The target is an ANTAR domain-containing protein from Hyphomicrobiales.

Target sequence: MDYAHTDDGCFDDSALLVMGVAFDDACRSLRHLSRNYQTRELLALRIVGAAIRGERDPIRLCSQATSGLHVANGAELMSA

Starting antibody Fv, numbered sequentially along each chain: VH: QVQLKESGPGLVAPSQSLSITCTVSGFPILFYGINWVRQPPGKGLEWLGMIKFFGGTLYNSALKSRLSISKDNSKSQVFLKMNSLHTDDTARYYCARGDDDSLSYWGQGTTLTVSS VL: DIQMTQSPASLSASVGETVTITCRASGNVRKYLAWYQQKQGKSPQLLVYYASELADGVPSRFSGSGSGTQYSLKINSLQPEDFGSYYCQHEYGTQLTFGGGTKLEIK

This is the structural model for those sequences.
């Protein structure tokens, strides 16, 4: 699967850079949960989706990717 | 099950180029960074570089001018190229899957000897 | 650039003893530090990530700790199979750096 591809063409290098930063930050914020392949796929799809809609801020990309995946104190990390 | 296997030439003359292939199975390399690490005989580990999930590359700054990392997602392969080889490049070369802050799965490594 | 200083460079201990290996960073690495074991003739294996999280299958006699610039790997009740080399590793910015290593010999 080529996640750099869209209907209008590929993401440019600056978009790919910020998407990569956001993916790395999202994985780090989820710690051991991000070692799971399905979690990584979900994060990637969310970042690509937000970038297709025009998001280019790595902080907002990361926030959108991890939405609903962190937990309140004392609960499972995969709920919210 | 995640597996990585390095394949390279074994012996190369000085000034020539090295090409080593890392073949990955168990999960697509698409979602993980693939790192290259080497270990000279009797010495420690030295990180060479990585190729990220979105295809970006990072290199050890001391070696950057001689290194190139690329991948072929359809073959689940990552490639390391190193130019202008010197006898000090003799080492065991590993590829390893990165989980962002750690290298969780390693190949067996392949030995490169640089000798005339 | 963050430099990693690992100590001691070599260590001898008896089975049943407790040993500690340290890794000092030249700046705050915010617990993004991992530990690896490498047995003679084998590939490195991840022991600890994020300073204190045990990798899958690692015996509980191994533990990691630390924050800021100072990190430690502790091996309780040393076993014969613990012989080998140990490396810390940190990622800072665009560089991934290994410590110099510690060779652990079992008496």
């Amino acid at each position: 699967m080529d996640y750099a591809h869209t209907d209008d063409g590929c993401f440019d290098d600056s978009a790919l850079l910020v998407m990569g930063v956001a993916f790395d930050d999202a994985c780090r914020s989820l710690r051991h949960l991000s070692r799971n392949y399905q979690t990584r796929e979900l994060l990637a799809l969310r970042i690509v989706g937000a970038a297709i809609r025009g998001e280019r801020d790595p902080i907002r990309l990361c926030s959108q990717a991890t939405s609903g995946l962190h937990v309140a104190n004392g609960a499972e990390l995969m709920s919210a | 099950q995640v597996q990585l296997k390095e394949s390279g030439p074994g012996l190369v003359a000085p000034s020539q180029s090295l090409s080593i292939t890392c073949t990955v199975s168990g999960f697509p390399i698409l979602f993980y960074g693939i790192n290259w690490v080497r270990q000279p005989p009797g010495k420690g580990l030295e990180w060479l570089g990585m190729i990220k999930f979105f295809g970006g590359t990072l290199y050890n700054s001391a070696l950057k001018s001689r290194l190139s990392i690329s991948k072929d997602n359809s073959k689940s392969q990552v490639f390391l190229k190193m130019n202008s080889l010197h006898t000090d490049d003799t080492a065991r070369y590993y590829c390893a899957r990165g989980d962002d802050d750690s290298l969780s799965y390693w190949g067996q490594g392949t030995t490169l000897t640089v000798s005339s | 650039d963050i430099q990693m200083t690992q100590s001691p460079a070599s260590l001898s201990a008896s089975v049943g003893e407790t040993v500690t290996i340290t890794c000092r960073a030249s700046g705050n690495v915010r617990k993004y530090l991992a530990w690896y074991q490498q047995k003679q003739g084998k590939s490195p294996q991840l022991l600890v990530y994020y300073a204190s999280e045990l990798a899958d299958g690692v015996p509980s006699r191994f533990s990691g700790s630390g924050s800021g610039t100072q990190y430690s790997l502790k091996i309780n009740s040393l076993q014969p199979e613990d012989f080998g080399s140990y490396y810390c590793q940190h990622e800072y910015g665009t560089q991934l750096t290994f410590g110099g290593g510690t060779k652990l010999e079992i008496k």

Nothing here has been measured: the structures and all changes in binding are computational predictions.

## Round 1: H:30, H:55 and L:91

With H:Leu30Arg and H:Gly55Asp in the heavy chain and L:Glu91Leu in the light, predicted affinity is essentially unchanged. H:Arg30 trades the target's Tyr3 for His5 (target residues carry no prefix), which H:Asp55 also grazes. L:Leu91 gives up the salt bridge to Arg28, while a new one between L:Glu53 and Arg31 perhaps compensates. The starting design remains the reference.

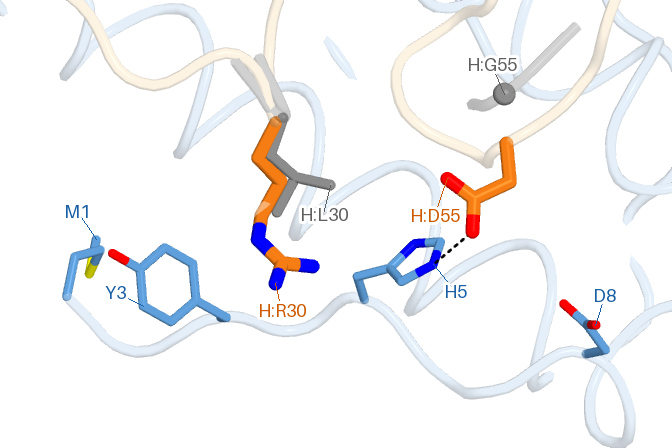
H:Leu30Arg and H:Gly55Asp near Tyr3 and His5, with old side chains gray, new ones orange and target residues blue. These views use one predicted model apiece and draw its polar contacts as dashes; the text goes by what most predictions agree on, which may be fewer bonds.

## Round 2: H:100 and H:101

H:Asp100Ile with H:Asp101Tyr is neither favored nor disfavored by the calculation. The isoleucine forfeits a salt bridge to Arg40 but lies against Asp24, Cys27 and Arg28. The tyrosine reaches Arg31 and hydrogen-bonds to the Arg28 backbone. Added packing may offset the lost charge pair, and neither substitution is kept.

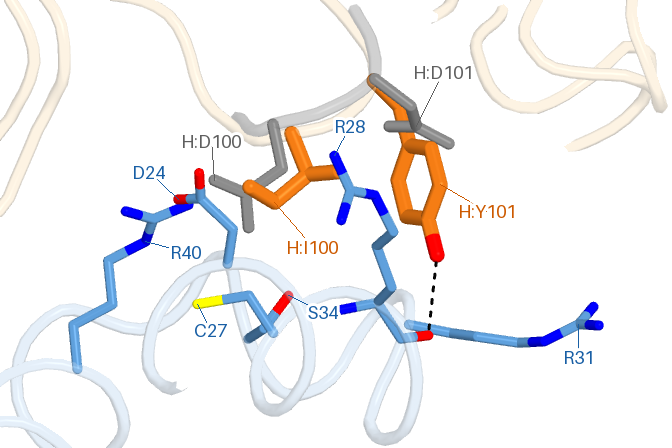
H:Asp100Ile and H:Asp101Tyr with Asp24, Arg28, Arg31 and Arg40.

## Round 3: H:32 and H:97

The variant carrying H:Tyr32Leu and H:Arg97Tyr is predicted to bind worse. In the reference, H:Tyr32 rests against Arg40 and hydrogen-bonds to the Arg35 backbone, while H:Arg97 only skims Arg35. Leucine's side chain cannot make that bond, but the variant cannot be placed reliably on the target, so this explanation is tentative.

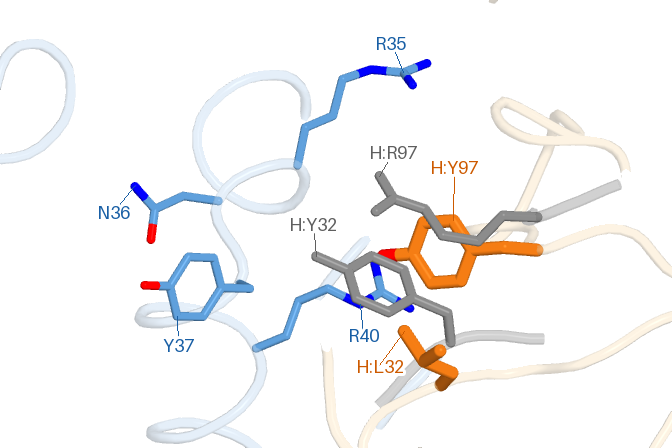
H:Tyr32Leu and H:Arg97Tyr beside Arg35 and Arg40.

## Round 4: H:30, L:32 and L:50

On introducing H:Leu30Met, L:Tyr32His and L:Tyr50Lys, predicted affinity decreases. The original residues meet Tyr3, Arg28 and Arg31, respectively, and the new complex is too uncertain to interpret. A lysine facing Arg31 could be repelled, though its effect is not isolated.

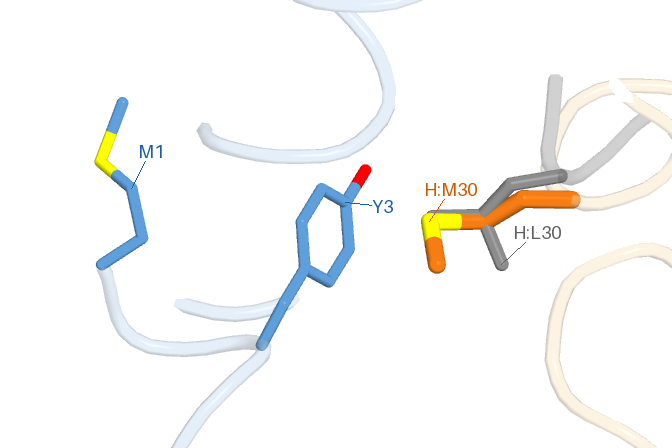
H:Leu30Met near Met1 and Tyr3.

## Round 5: H:54 and H:100

H:Phe54Ala and H:Asp100Gln make the modelled interaction far stronger, and this design becomes the reference. The phenylalanine covers a largely hydrophobic patch including Leu16, Met19, Phe23, Ile47 and Val48, whereas alanine meets just Thr6 and Leu16. Glutamine replaces the Arg40 salt bridge with hydrogen bonds to Asp24 and Arg40, and its backbone bonds to Arg28. An amide both donates and accepts, which plausibly suits these oppositely charged neighbors.

Elsewhere, H:Asn73 bonds to Asp7, H:Asp101 pairs with Arg35 and L:Glu53 with Arg31. The antibody may be settling differently, and either substitution could be responsible.

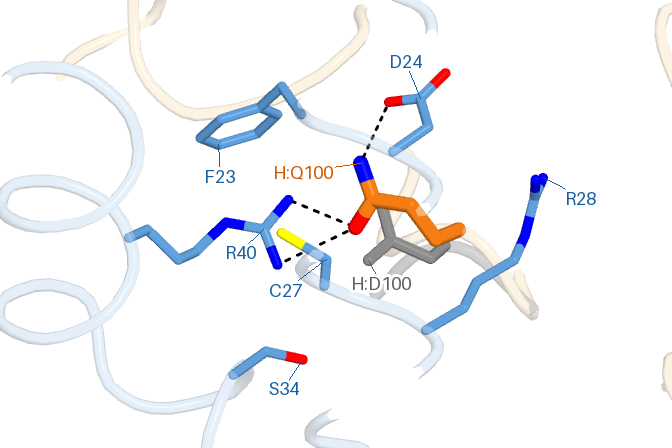
H:Asp100Gln among Asp24, Cys27, Arg28 and Arg40.

## Round 6: H:100 and L:91

H:Gln100Glu together with L:Glu91Asp is disfavored by the calculation. L:Asp91 retains the Arg28 salt bridge, but H:Glu100 abandons Asp24 and Arg40 for Arg31 and His32. The links from H:Asn73 to Asp7 and H:Asp101 to Arg35 also go. Repulsion between the new glutamate and Asp24 is a likely contributor.

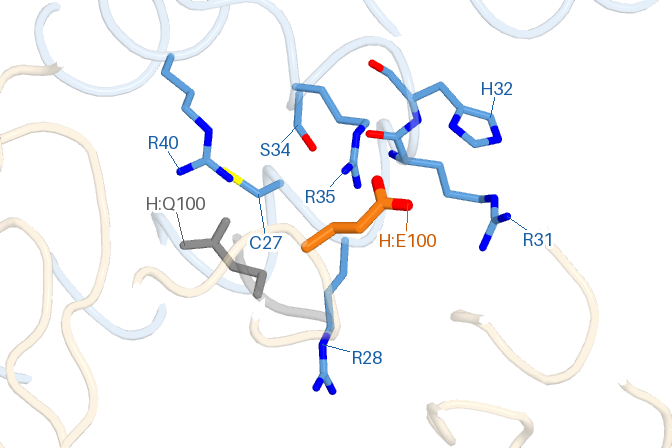
H:Gln100Glu with Arg28, Arg31, His32 and Arg40.

## Round 7: H:28 and L:29

H:Pro28Ser and L:Val29Ile leave predicted affinity about level, so the reference stands. Serine gains a backbone hydrogen bond to Tyr37, where proline has no lasting contact, and L:29 stays out of the interface either way. Small gains in packing elsewhere come with H:Phe31 no longer lying against Arg40.

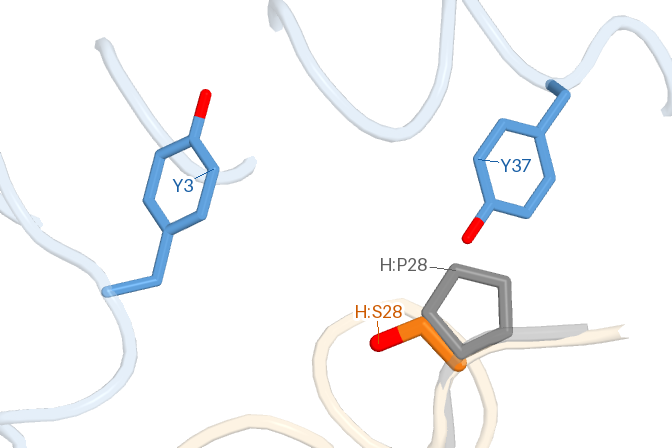
H:Pro28Ser near Tyr3 and Tyr37.

## Round 8: H:31 and H:56

With H:Phe31Leu and H:Gly56Arg, the antibody is predicted to bind better, and both are carried forward. Leucine preserves the contacts with Tyr3 and Glu41 and the backbone bond to Arg40, exchanging packing against Arg40 and Ala44 for Tyr37. Where glycine merely brushes Leu16, arginine forms a salt bridge with Asp24. H:Lys71 also pairs with Asp7, although H:Asp101 loses its bridge to Arg35. Better charge matching at Asp24 is an attractive explanation, but the leucine may contribute too.

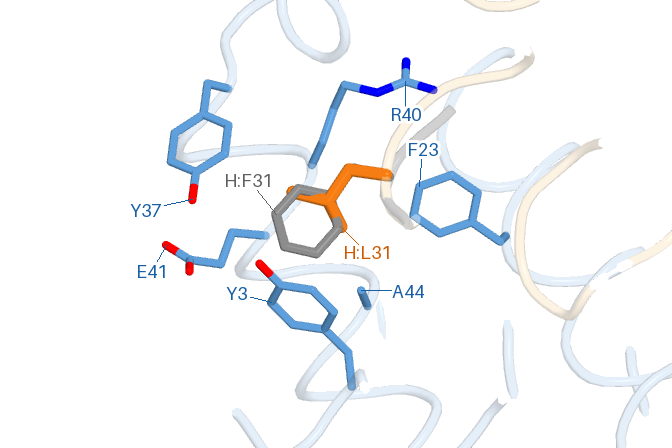
H:Phe31Leu among Tyr3, Tyr37, Arg40 and Glu41.

## Round 9: H:30, H:33 and H:101

H:Leu30Ile, H:Gly33Pro and H:Asp101Glu make little difference to the modelled interaction and are set aside. Isoleucine holds Tyr3 but lets go of Ala4, and proline only just reaches Arg40. H:Glu101 gains a salt bridge to Arg28 as H:Lys71 loses its bridge to Asp7, possibly an even exchange.

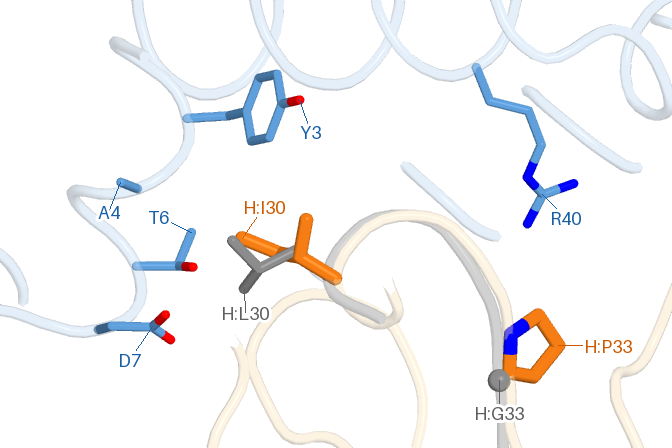
H:Leu30Ile and H:Gly33Pro with Tyr3, Ala4 and Arg40.

## Round 10: H:30, H:55 and L:96

The combination of H:Leu30Ile, H:Gly55Asp and L:Leu96His is predicted to bind much like the reference, which stays. Isoleucine again loses Ala4, H:Asp55 makes glancing contact with Asp7, and neither residue at L:96 engages the target. These changes may be too peripheral to matter.

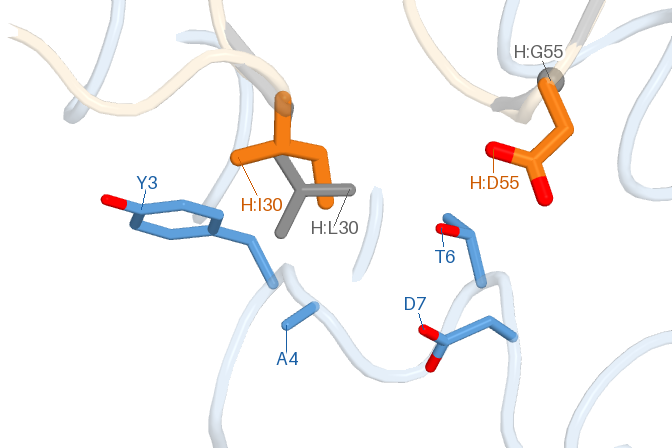
H:Leu30Ile and H:Gly55Asp near Tyr3, Ala4 and Asp7.

## Round 11: H:32 and L:49

After H:Tyr32Met and L:Tyr49Ile, the modelled interaction gets weaker. Methionine still meets Arg40 and adds Tyr37, and isoleucine still meets Arg35, so the local contacts alone do not explain it. Aromatic rings may suit these arginines better than aliphatic chains do. H:Gln100 also loses its hydrogen bond to Asp24.

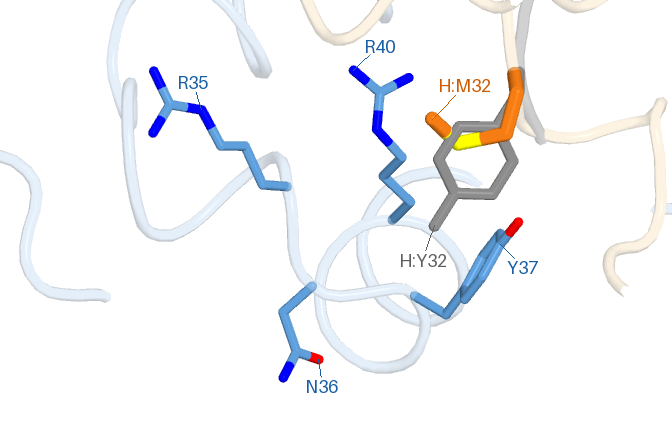
H:Tyr32Met beside Tyr37 and Arg40.

## Round 12: H:28, H:101 and H:102

When H:Pro28Ser, H:Asp101Glu and H:Ser102Ala are combined, predicted affinity increases, giving a new reference. The longer H:Glu101 forms a salt bridge with Arg31, where aspartate only grazes Arg35. H:Ser28 sits more loosely against Tyr37 than proline, and H:Ala102 drops a hydrogen bond to Arg35, yet H:Tyr32 now bonds to the backbones of Arg35 and Tyr37. Both H:Ser28 and H:Glu101 appear in earlier neutral rounds, so the benefit may depend on context or on the alanine.

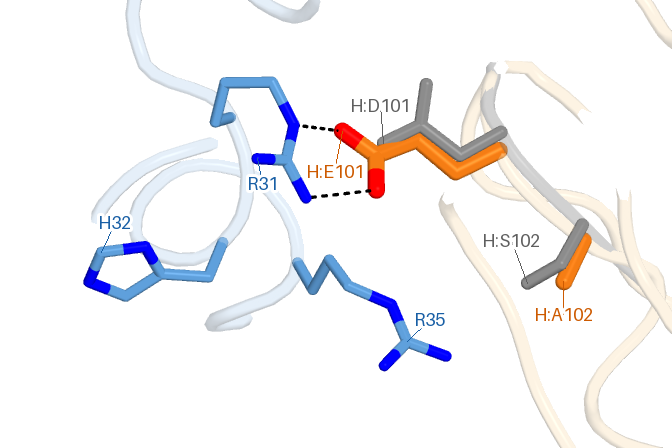
H:Asp101Glu and H:Ser102Ala with Arg31, His32 and Arg35.

## Round 13: H:27, H:30 and H:99

H:Phe27Leu, H:Leu30Met and H:Asp99Glu are jointly disfavored by the calculation. H:Leu27 makes firmer contact with Tyr37, but methionine loses the hold on Tyr3 and Ala4. H:Glu99 keeps the Arg35 salt bridge, while neighboring H:Gln100 loses its hydrogen bonds to Asp24, Arg28 and Arg40. The extra methylene may displace this part of CDR-H3.

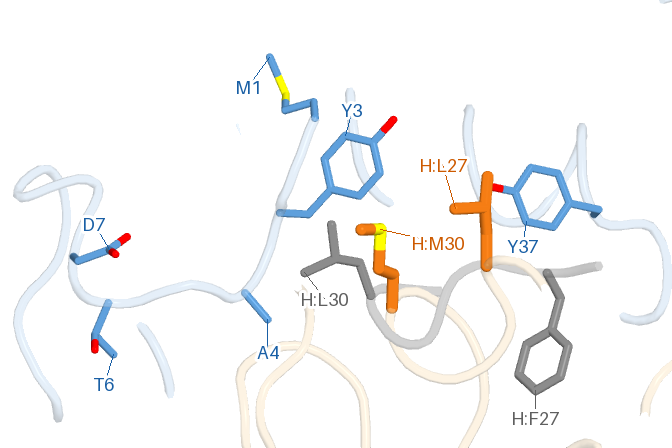
H:Leu30Met and H:Phe27Leu near Tyr3, Ala4 and Tyr37.

## Round 14: H:30 and L:91

H:Leu30Ile plus L:Glu91Leu brings no clear change in predicted affinity and is not adopted. This time isoleucine retains both Tyr3 and Ala4. By now L:91 bonds to Arg28 through its backbone, which leucine does too, probably explaining why the charge is dispensable.

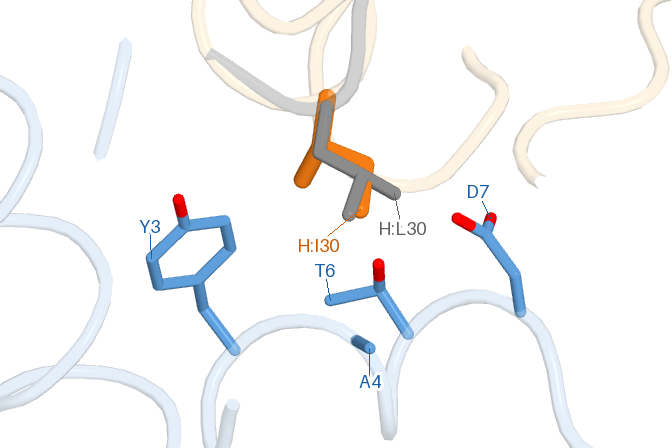
H:Leu30Ile beside Tyr3 and Ala4.

## Round 15: H:28, H:54 and H:56

H:Ser28Pro, H:Ala54Phe and H:Arg56Asn yield a design that is predicted to bind worse. Proline loses serine's faint contacts, and asparagine cannot sustain the Asp24 salt bridge. Phenylalanine returns to Met19, Gly20, Ile47 and Val48, while H:Phe53 loses Thr6 and Met19. The adjacent rings may compete for space, although the missing salt bridge could equally account for the result.

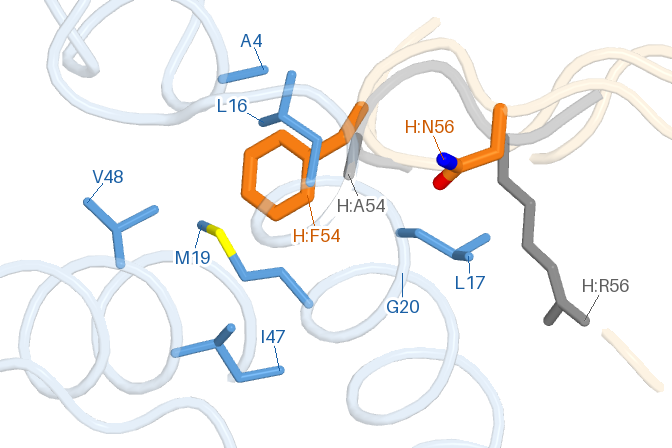
H:Ala54Phe and H:Arg56Asn with Leu16, Met19, Gly20, Ile47 and Val48.

## The final design

The round 12 design is the best overall and is predicted to bind far better than the start, with a confidently modelled interface. It carries H:Pro28Ser, H:Phe31Leu, H:Phe54Ala, H:Gly56Arg, H:Asp100Gln, H:Asp101Glu and H:Ser102Ala.

Final sequence: VH: QVQLKESGPGLVAPSQSLSITCTVSGFSILLYGINWVRQPPGKGLEWLGMIKFAGRTLYNSALKSRLSISKDNSKSQVFLKMNSLHTDDTARYYCARGDQEALSYWGQGTTLTVSS VL: DIQMTQSPASLSASVGETVTITCRASGNVRKYLAWYQQKQGKSPQLLVYYASELADGVPSRFSGSGSGTQYSLKINSLQPEDFGSYYCQHEYGTQLTFGGGTKLEIK

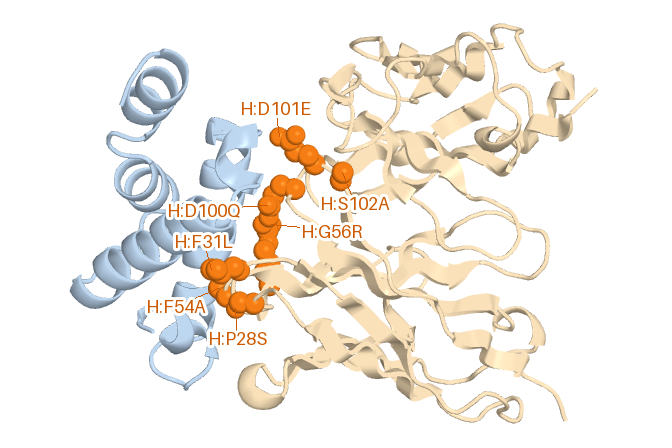
The final complex, with the target pale blue, the antibody pale orange and side chains that differ from the start as orange spheres.

## What this target wants

The predictions favor matching charges locally: H:Lys52 and H:Arg56 against Asp24, H:Asp99 against Arg35, and H:Glu101 against Arg31. Between Asp24 and Arg40, they favor a neutral amide at H:100. Tyrosines at H:32, L:32, L:49 and L:50 line the target's arginines, and every variant replacing any of them is disfavored.

For nonpolar contact, the favored arrangement has leucine or isoleucine at H:30 and leucine at H:31 around Tyr3, with H:Phe53 against Met19, Phe23 and Ala44 and a small neighbor at H:54.

The calculations argue against an acid at H:100, methionine at H:30, a longer acid at H:99, and bulk at H:54 combined with loss of the H:56 charge. Because every round changes several residues, each single-position preference remains an inference.